# Binding the strand and helix of a Bacteroidota nucleoid-associated protein

How does a binder hold a surface whose nonpolar patches lie among polar groups? Pairing with a β-strand requires well-aligned backbone, while covering glutamines and lysines means replacing their hydrogen bonds to water. Our target, a nucleoid-associated protein from Bacteroidota, poses both problems, and our binder is a nanobody. A computational model supplies every structure and binding change here, and none is measured.

Target: MFDLGKAMEMKKQMEAISKRLDTITVEGLAGSGERQVSATFTANRAIRNIRISPALLQPESKEELEDLLVLACEKAIQQAQQVAETEARNLALGGGFPGI

Starting nanobody: QVQLQESGGGLVQAGGSLRLSCAASGTTSSINIMGWYRQAPGKERELVAGINNDLVRIYADSVKGRFTISRDNAKNTVYLQMNSLKPEDTAVYYCAVSKKSVFTSPSDVDYWGQGTQVTVSS

In silico complex, binder last:
């Protein structure tokens, strides 16, 4: 039987972790020189910004731009996932305090 | 073991810029994340920015848009470009490196530099 008091405490800890993750930004960058794309997320994986070099805003650059967007987003999301998984693991281990 | 050498701190007027550098030496092949923490008098060390081997950048909200982190893997050197400096940025800035995949807490840091003072006057 799940303890209601422990469920409420777990919810508060998860909310605190979520708020902390929102205070960290993660930026992935793809491309080089004058042909770059960046994608910015919170560590809670909320998207905040996309930046595209103007040289990529031509019809001939469509496929390159799409590929660079995928790469920039993948890099940022992977790092954000690592941060979030570490925080969740720390909560589970911290919440495993022996029944003293 | 890893040794870290910071440089580039100093006194600057509000609105000014500084560029910090940190070179790592020793057994550097296991370093994943390099970056910066800072500590103002009477406060805890706090994350400023980090950058991993894939050049993914992490920033604390308080410096986003004003600070830019970059890395030269050939030189094992991390840089922090600090623009639009405010008196609230006054602190000792510590170079930090980690073998781990995260860098959001001081407990994630494996090696610390000696620190360099940044003072922003109004």
């Amino acid at each position: 039987m799940f303890d209601l008091g422990k469920a409420m405490e777990m919810k508060k800890q998860m909310e605190a972790i979520s708020k902390r993750l929102d205070t960290i930004t993660v930026e992935g960058l793809a491309g080089s020189g004058e042909r770059q794309v960046s994608a910015t997320f919170t560590a809670n994986r909320a998207i905040r910004n996309i930046r595209i070099s103007p040289a990529l805003l031509q019809p001939e650059s469509k496929e390159e731009l799409e590929d660079l967007l995928v790469l920039a987003c993948e890099k940022a999301i992977q790092q954000a996932q690592q941060v979030a998984e570490t925080e969740a693991r720390n909560l589970a281990l911290g919440g495993g305090f022996p029944g003293i | 073991q890893v040794q870290l050498q910071e440089s580039g701190g100093g006194l600057v007027q509000a609105g000014g810029s500084l560029r910090l550098s940190c070179a790592a030496s020793g057994t550097t092949s296991s370093i994943n994340i390099m970056g910066w923490y800072r500590q103002a008098p009477g406060k805890e060390r706090e994350l400023v920015a980090g950058i991993n081997n894939d050049l993914v950048r992490i920033y604390a909200d308080s410096v986003k848009g004003r600070f830019t982190i970059s890395r030269d893997n050939a030189k094992n050197t991390v840089y922090l470009q600090m623009n639009s400096l405010k008196p609230e940025d006054t602190a000792v800035y510590y170079c930090a490196v980690s073998k781990k995949s995260v860098f959001t807490s001081p407990s994630d840091v494996d090696y610390w530099g000696q620190g360099t003072q940044v003072t922003v006057s109004s």

Residues are numbered sequentially, without an antibody scheme. Initially, the nanobody's Arg57, Tyr59 and Asp61 pair backbones with target Glu27, Thr25 and Thr23. Its CDR2 residues Asn52, Val56 and Ile58 meet a target helix around Gln79, and its CDR3 residues Ser101, Val102 and Thr104 continue along that helix.

Swaps are always in the nanobody. Each mutant is made from, and compared with, the incumbent, the best design so far.

## The helix face and the strand edge

Once S101H/V102L is made, the predicted interaction is severely undermined. Ser101 hydrogen-bonds to target Gln79 and Gln82, and Val102 rests against target Gln82, Val83 and Thr86. Both replacements are larger and may crowd the helix, but the mutant has no reliable pose to inspect.

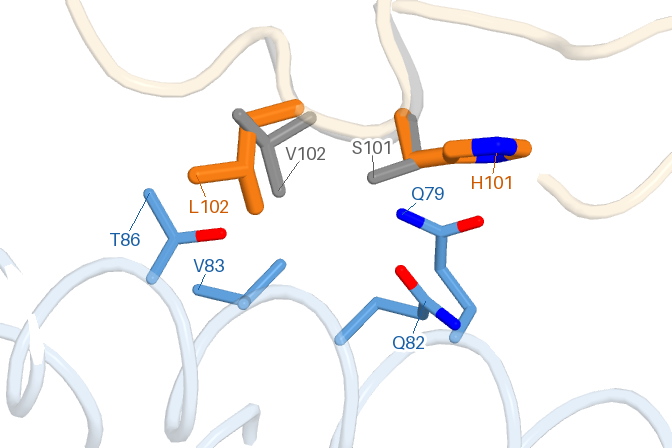
S101H/V102L overlaid on the earlier pose near target Gln79, Gln82, Val83 and Thr86, with old side chains gray, new ones orange and target residues blue. Only one of the repeated predictions is pictured each time, with dashes for its possible hydrogen bonds; the text follows the consensus of the predictions, so the two can differ.

For R57M/Y59F/S101T, predicted affinity is up. The hydrogen bonds at all three positions survive, Met57 adds nonpolar contact with target Leu29, and the backbone of nanobody Asp54 now bonds to target Lys75. The added contacts may explain the gain, though no swap is isolated. This mutant becomes the incumbent.

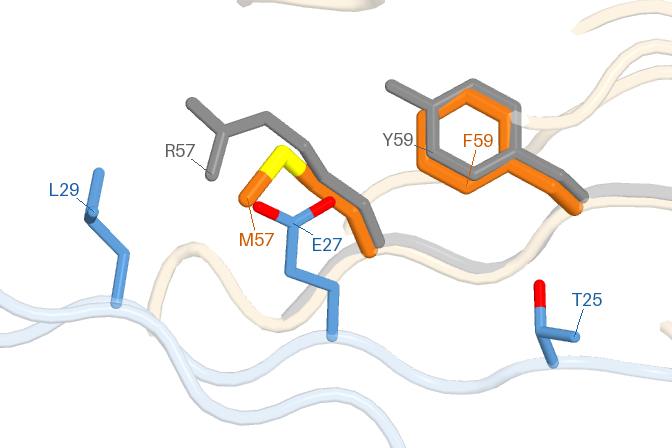
R57M and Y59F beside target Thr25, Glu27 and Leu29.

It seems that M57Y/I58M/F59I is highly unfavorable to predicted binding. It rewrites the segment that pairs with the target strand and places Ile58 against target Gln79. Backbone bonds can depend on how neighboring side chains fit, which may be why no dependable pose emerges.

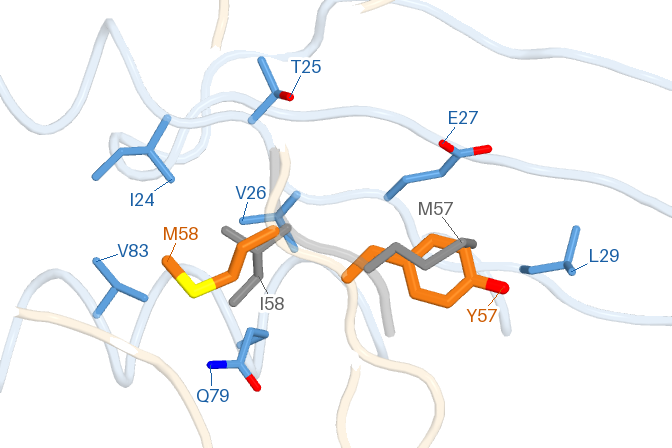
M57Y and I58M on the earlier pose, near target Thr25, Glu27, Leu29 and Gln79.

With V56A/V102P/T104P, the modelled interaction is greatly weakened and the pose uncertain. In the incumbent, Val56 lies against target Lys75 and Gln79, while Thr104 touches target Ile24 and Val83 and hydrogen-bonds to Glu87. Alanine offers less surface, and the prolines could distort CDR3.

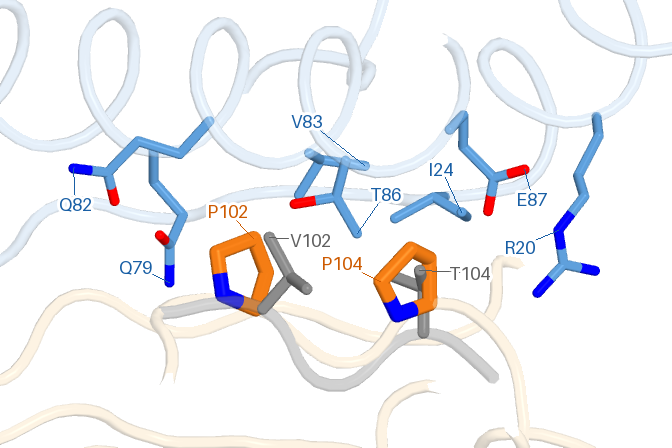
V102P and T104P near target Ile24, Gln82, Val83, Thr86 and Glu87.

## CDR2 around target Lys75 and Gln79

D54E/V56G sends predicted affinity sharply down. Glu54 makes no lasting contact, and Gly56 only grazes the target. Nanobody Ile58 and Thr101 also lose contacts with target Gln79, as does Thr104 with target Val83, so a local change appears to loosen both loops. A new hydrogen bond from nanobody Asp108 to target Asn90 does not compensate.

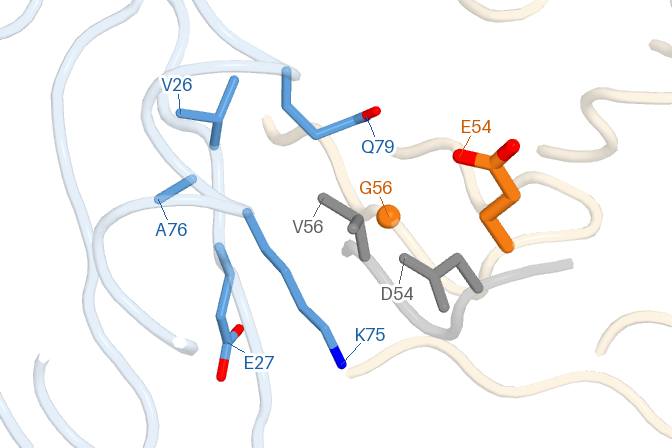
D54E and V56G near target Glu27, Lys75 and Gln79.

Placed in the incumbent, V56R/I58V/F59R looks very damaging to computed binding. No pose is convincing. Arginine at 56 would bring bulk and positive charge toward target Lys75, while the other swaps shorten Ile58 and remove the ring at 59.

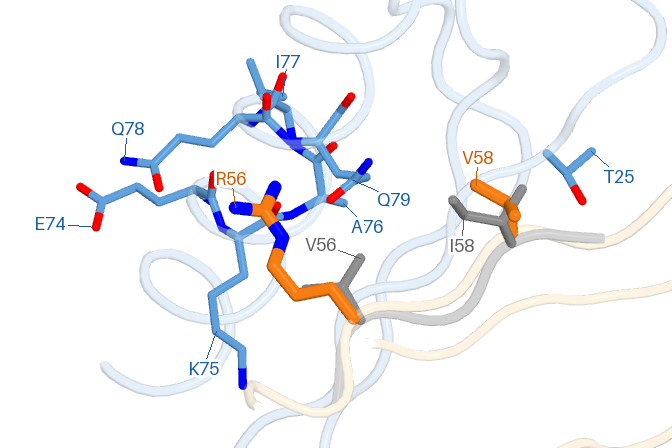
V56R and I58V on the earlier pose, near target Thr25, Lys75 and Gln79.

Once V56D/F59N/T101S is made, the expected interaction is far weaker, with no settled pose. Serine already worked at 101 in the starting model, so suspicion falls on the other swaps. Aspartate might attract target Lys75, but burying it where valine sat would cost hydration.

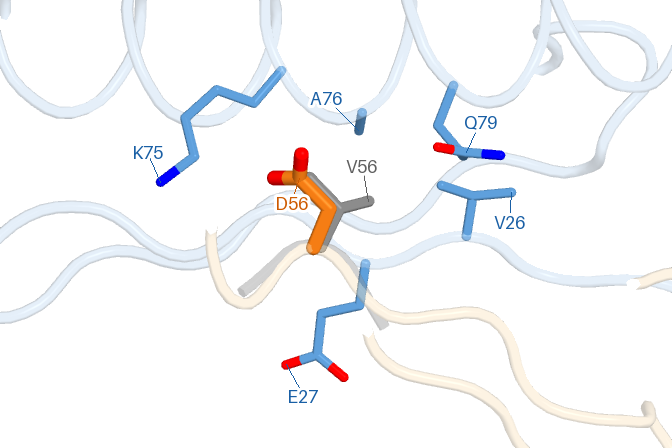
V56D on the earlier pose, near target Val26, Lys75 and Gln79.

For V56D/F59S/V102I, predicted affinity drops steeply. Again the model cannot place a mutant with an acid at 56 and no ring at 59. Because these changes recur together, we cannot separate them or judge isoleucine at 102.

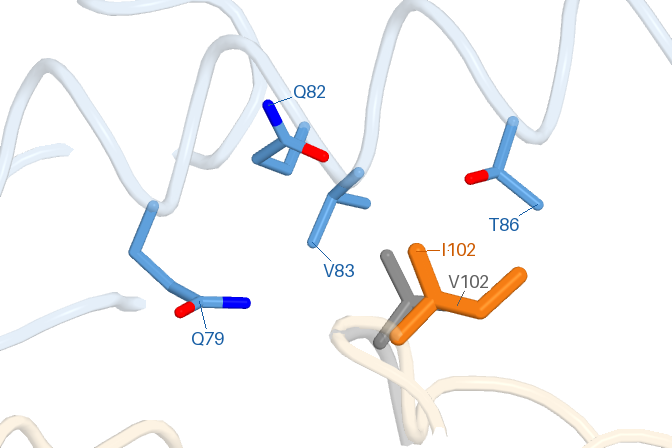
V102I on the earlier pose, near target Gln82, Val83 and Thr86.

## CDR2 beside target Glu27 and Leu29

L55Y/M57A appears inconsequential for predicted binding, and the incumbent stays. Tyr55, like leucine, only brushes target Glu27 and Leu29. Ala57 loses methionine's packing but keeps the backbone bond to target Glu27, suggesting that a long side chain is dispensable here. Meanwhile, nanobody Ile58 shifts from target Gln79 to Val26, and nanobody Lys64 approaches the like-charged target Arg48.

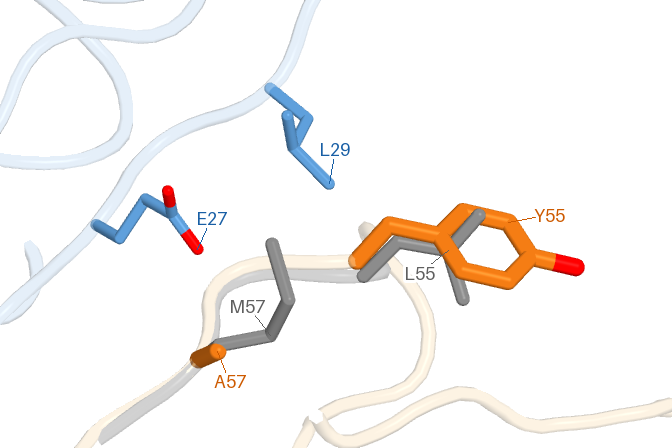
L55Y and M57A beside target Glu27 and Leu29.

With L55R/M57R, the modelled interaction is strengthened. Unlike leucine, Arg55 pairs backbones with target Leu29, lies against it and hydrogen-bonds to the backbone of target Gly31. Arg57 gives up contact with Leu29 but forms a salt bridge with target Glu27. Nanobody Asp54 gains packing and a salt bridge with target Lys75, perhaps offsetting Arg55's closeness to that positive charge. This mutant is the new incumbent.

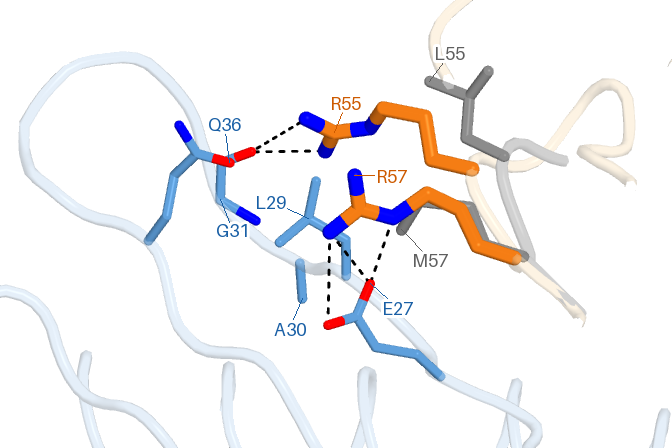
L55R and M57R beside target Glu27, Leu29 and Gly31.

## Polar contacts of the two loops

T101V/T104Q takes predicted affinity far down, leaving no trustworthy pose. Valine matches threonine's shape but lacks the hydroxyl that can bond to target Gln82. Thr104, whose backbone now bonds to target Arg20, sits against target Ile24 and Val83, where glutamine may fit poorly.

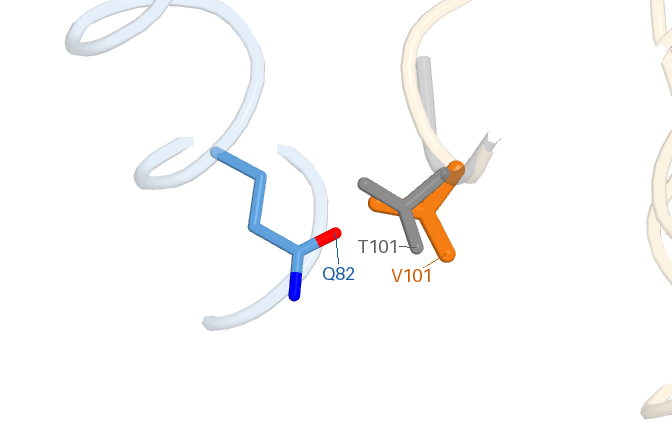
T101V on the earlier pose, beside target Gln82.

It seems that D54Q/R55Q/I58R strongly disfavors modelled binding. The pose is unresolved, but glutamine cannot keep Asp54's salt bridge to target Lys75 and has less reach than Arg55. Arg58 would also put a charge where isoleucine meets target Gln79.

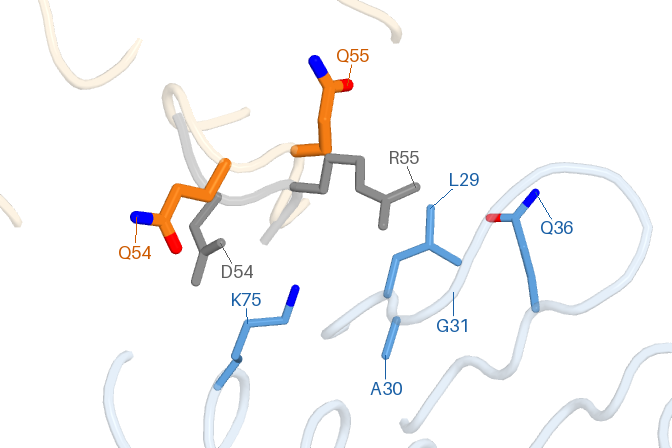
D54Q and R55Q on the earlier pose, near target Leu29, Gly31 and Lys75.

Once D54N/F59Y/T104S is made, the predicted interaction is undermined, though not drastically. All three positions keep their backbone bonds. However, Asn54 loses the salt bridge and packing with target Lys75, and Ser104, lacking threonine's methyl, loses contact with target Ile24 and Val83. These side-chain losses plausibly explain the decline.

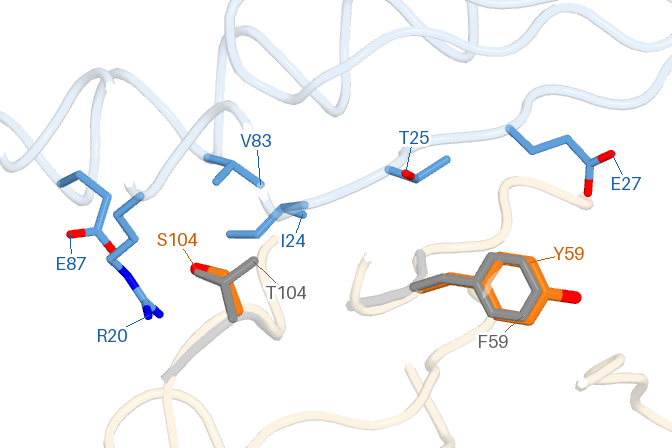
F59Y and T104S near target Arg20, Ile24, Thr25 and Val83.

For N52V/V102T, computed affinity falls heavily. Locally little changes: position 52 still just skims target Gln79, and Thr102 keeps valine's contacts. Elsewhere, nanobody Arg57 gains contact with target Leu29, but Asp54 loses its whole hold on target Lys75. Asn52 may help shape CDR2, although a hydroxyl at 102 could carry its own cost.

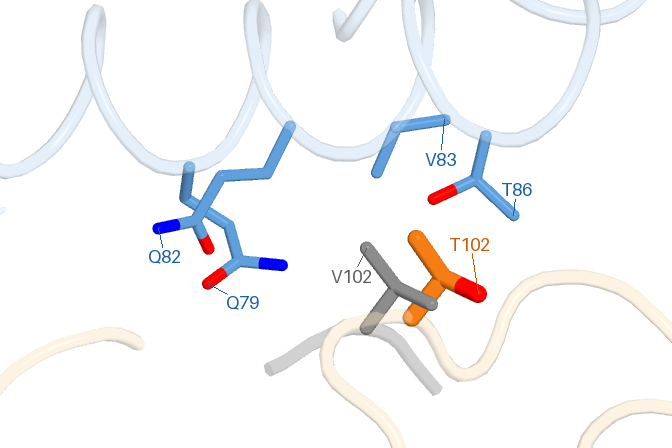
V102T against target Gln79, Gln82, Val83 and Thr86.

## The paired strand and its flanks

R57M/F59Y/S105D appears favorable to predicted binding. Met57 trades the salt bridge with target Glu27 for packing on target Leu29, and Tyr59 keeps the backbone bond to target Thr25. Asp105, like serine, scarcely reaches target Arg20, though longer-range attraction is possible. The contacts do not clearly explain the gain. This mutant takes over as incumbent.

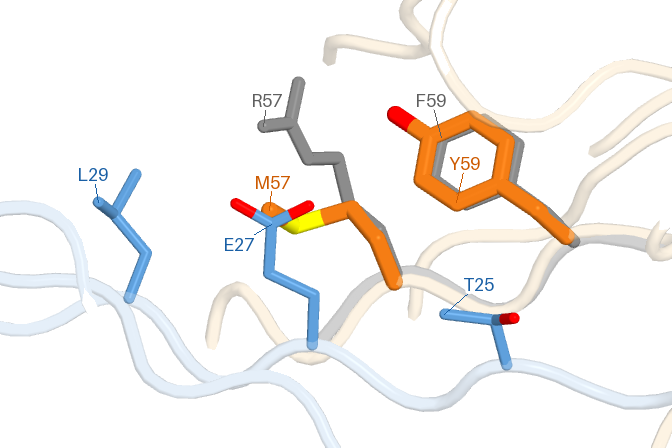
R57M and F59Y beside target Thr25, Glu27 and Leu29.

With R55Q/M57Y/Y59R, the expected interaction is badly weakened, and no firm pose remains. All three positions pair with the target backbone in the incumbent. Each new residue has appeared in an earlier poorly placed mutant, but never alone.

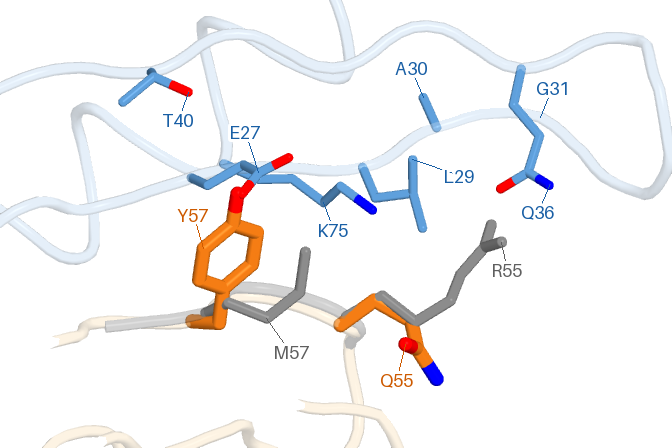
R55Q and M57Y on the earlier pose, near target Glu27, Leu29 and Gly31.

For I58T/Y59R/V102M, predicted affinity is far lower and the placement doubtful. Thr58 offers target Gln79 less nonpolar surface, Arg59 replaces the ring, and flexible Met102 may fit the helix less neatly than valine.

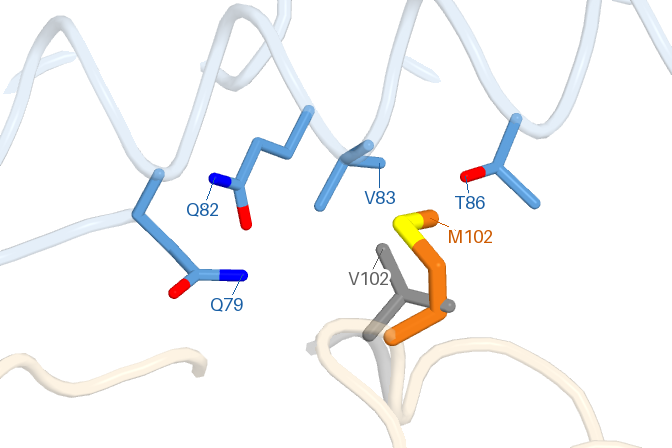
V102M on the earlier pose, near target Gln82, Val83 and Thr86.

Placed in the incumbent, R55N/I58R/T104S seems very unfavorable to computed binding, and yields no credible pose. Asn55 is probably too short to reach target Gly31. Arg58 again charges a packing position, and Ser104 previously lost threonine's nonpolar contacts.

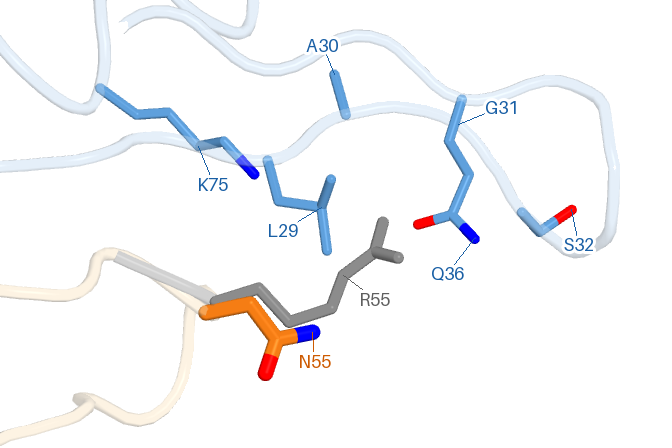
R55N on the earlier pose, near target Leu29, Gly31 and Lys75.

Once D54N/I58S/V102G is made, the predicted interaction is deeply undermined. The model finds no secure arrangement, plausibly because the swaps remove both the charge facing target Lys75 and the branched side chains that rest on the helix.

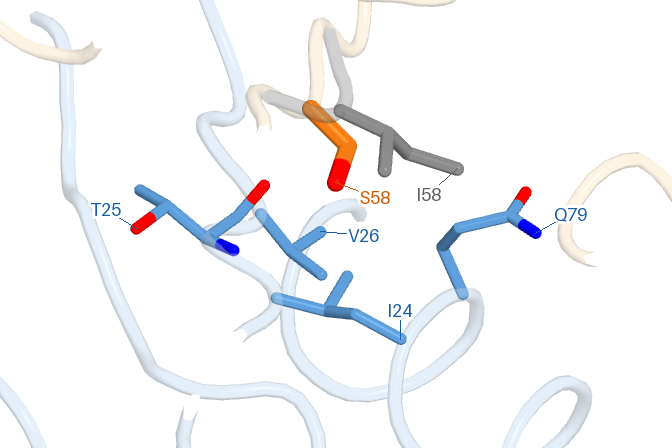
I58S on the earlier pose, near target Ile24, Val26 and Gln79.

## The assembled interface

The best design overall is the incumbent produced by R57M/F59Y/S105D. It differs from the start by L55R/R57M/S101T/S105D, has a confidently modelled interface and is predicted to bind far better.

Final nanobody: QVQLQESGGGLVQAGGSLRLSCAASGTTSSINIMGWYRQAPGKERELVAGINNDRVMIYADSVKGRFTISRDNAKNTVYLQMNSLKPEDTAVYYCAVSKKTVFTDPSDVDYWGQGTQVTVSS

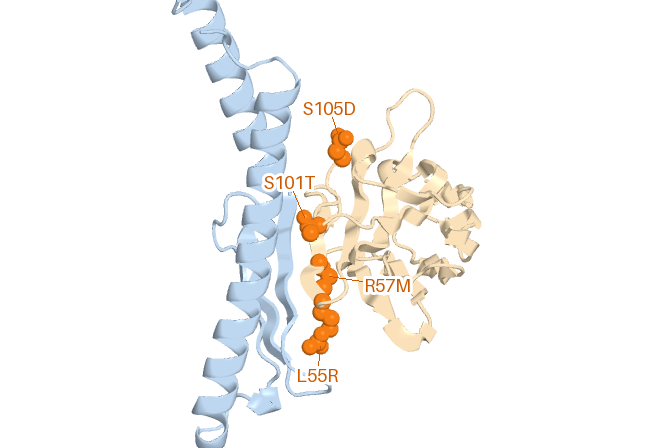
The final complex, with the target pale blue, the nanobody pale orange and side chains that differ from the start as orange spheres.

Since every mutant combines swaps, preferences at single positions remain inferences. The predictions favor backbone pairing from nanobody positions 55, 57, 59 and 61 to target Leu29, Glu27, Thr25 and Thr23. Along this stretch they favor Arg55, which reaches target Gly31, and either phenylalanine or tyrosine at 59. Position 57 is more forgiving, accepting methionine, arginine or alanine.

Against the helix, they favor acidic Asp54 for target Lys75, branched nonpolar side chains at Val56, Ile58 and Val102, and a small hydroxyl-bearing residue at 101 for target Gln82. Thr104 supplies a methyl for target Ile24 and Val83. Asn52 seems worth keeping, while the value of Asp105 is uncertain.

The changes to avoid are those that accompany large predicted losses: charge or reduced bulk at 56 and 58, tyrosine at 57, loss of the ring at 59, replacement of Val102, and proline at the CDR3 contacts.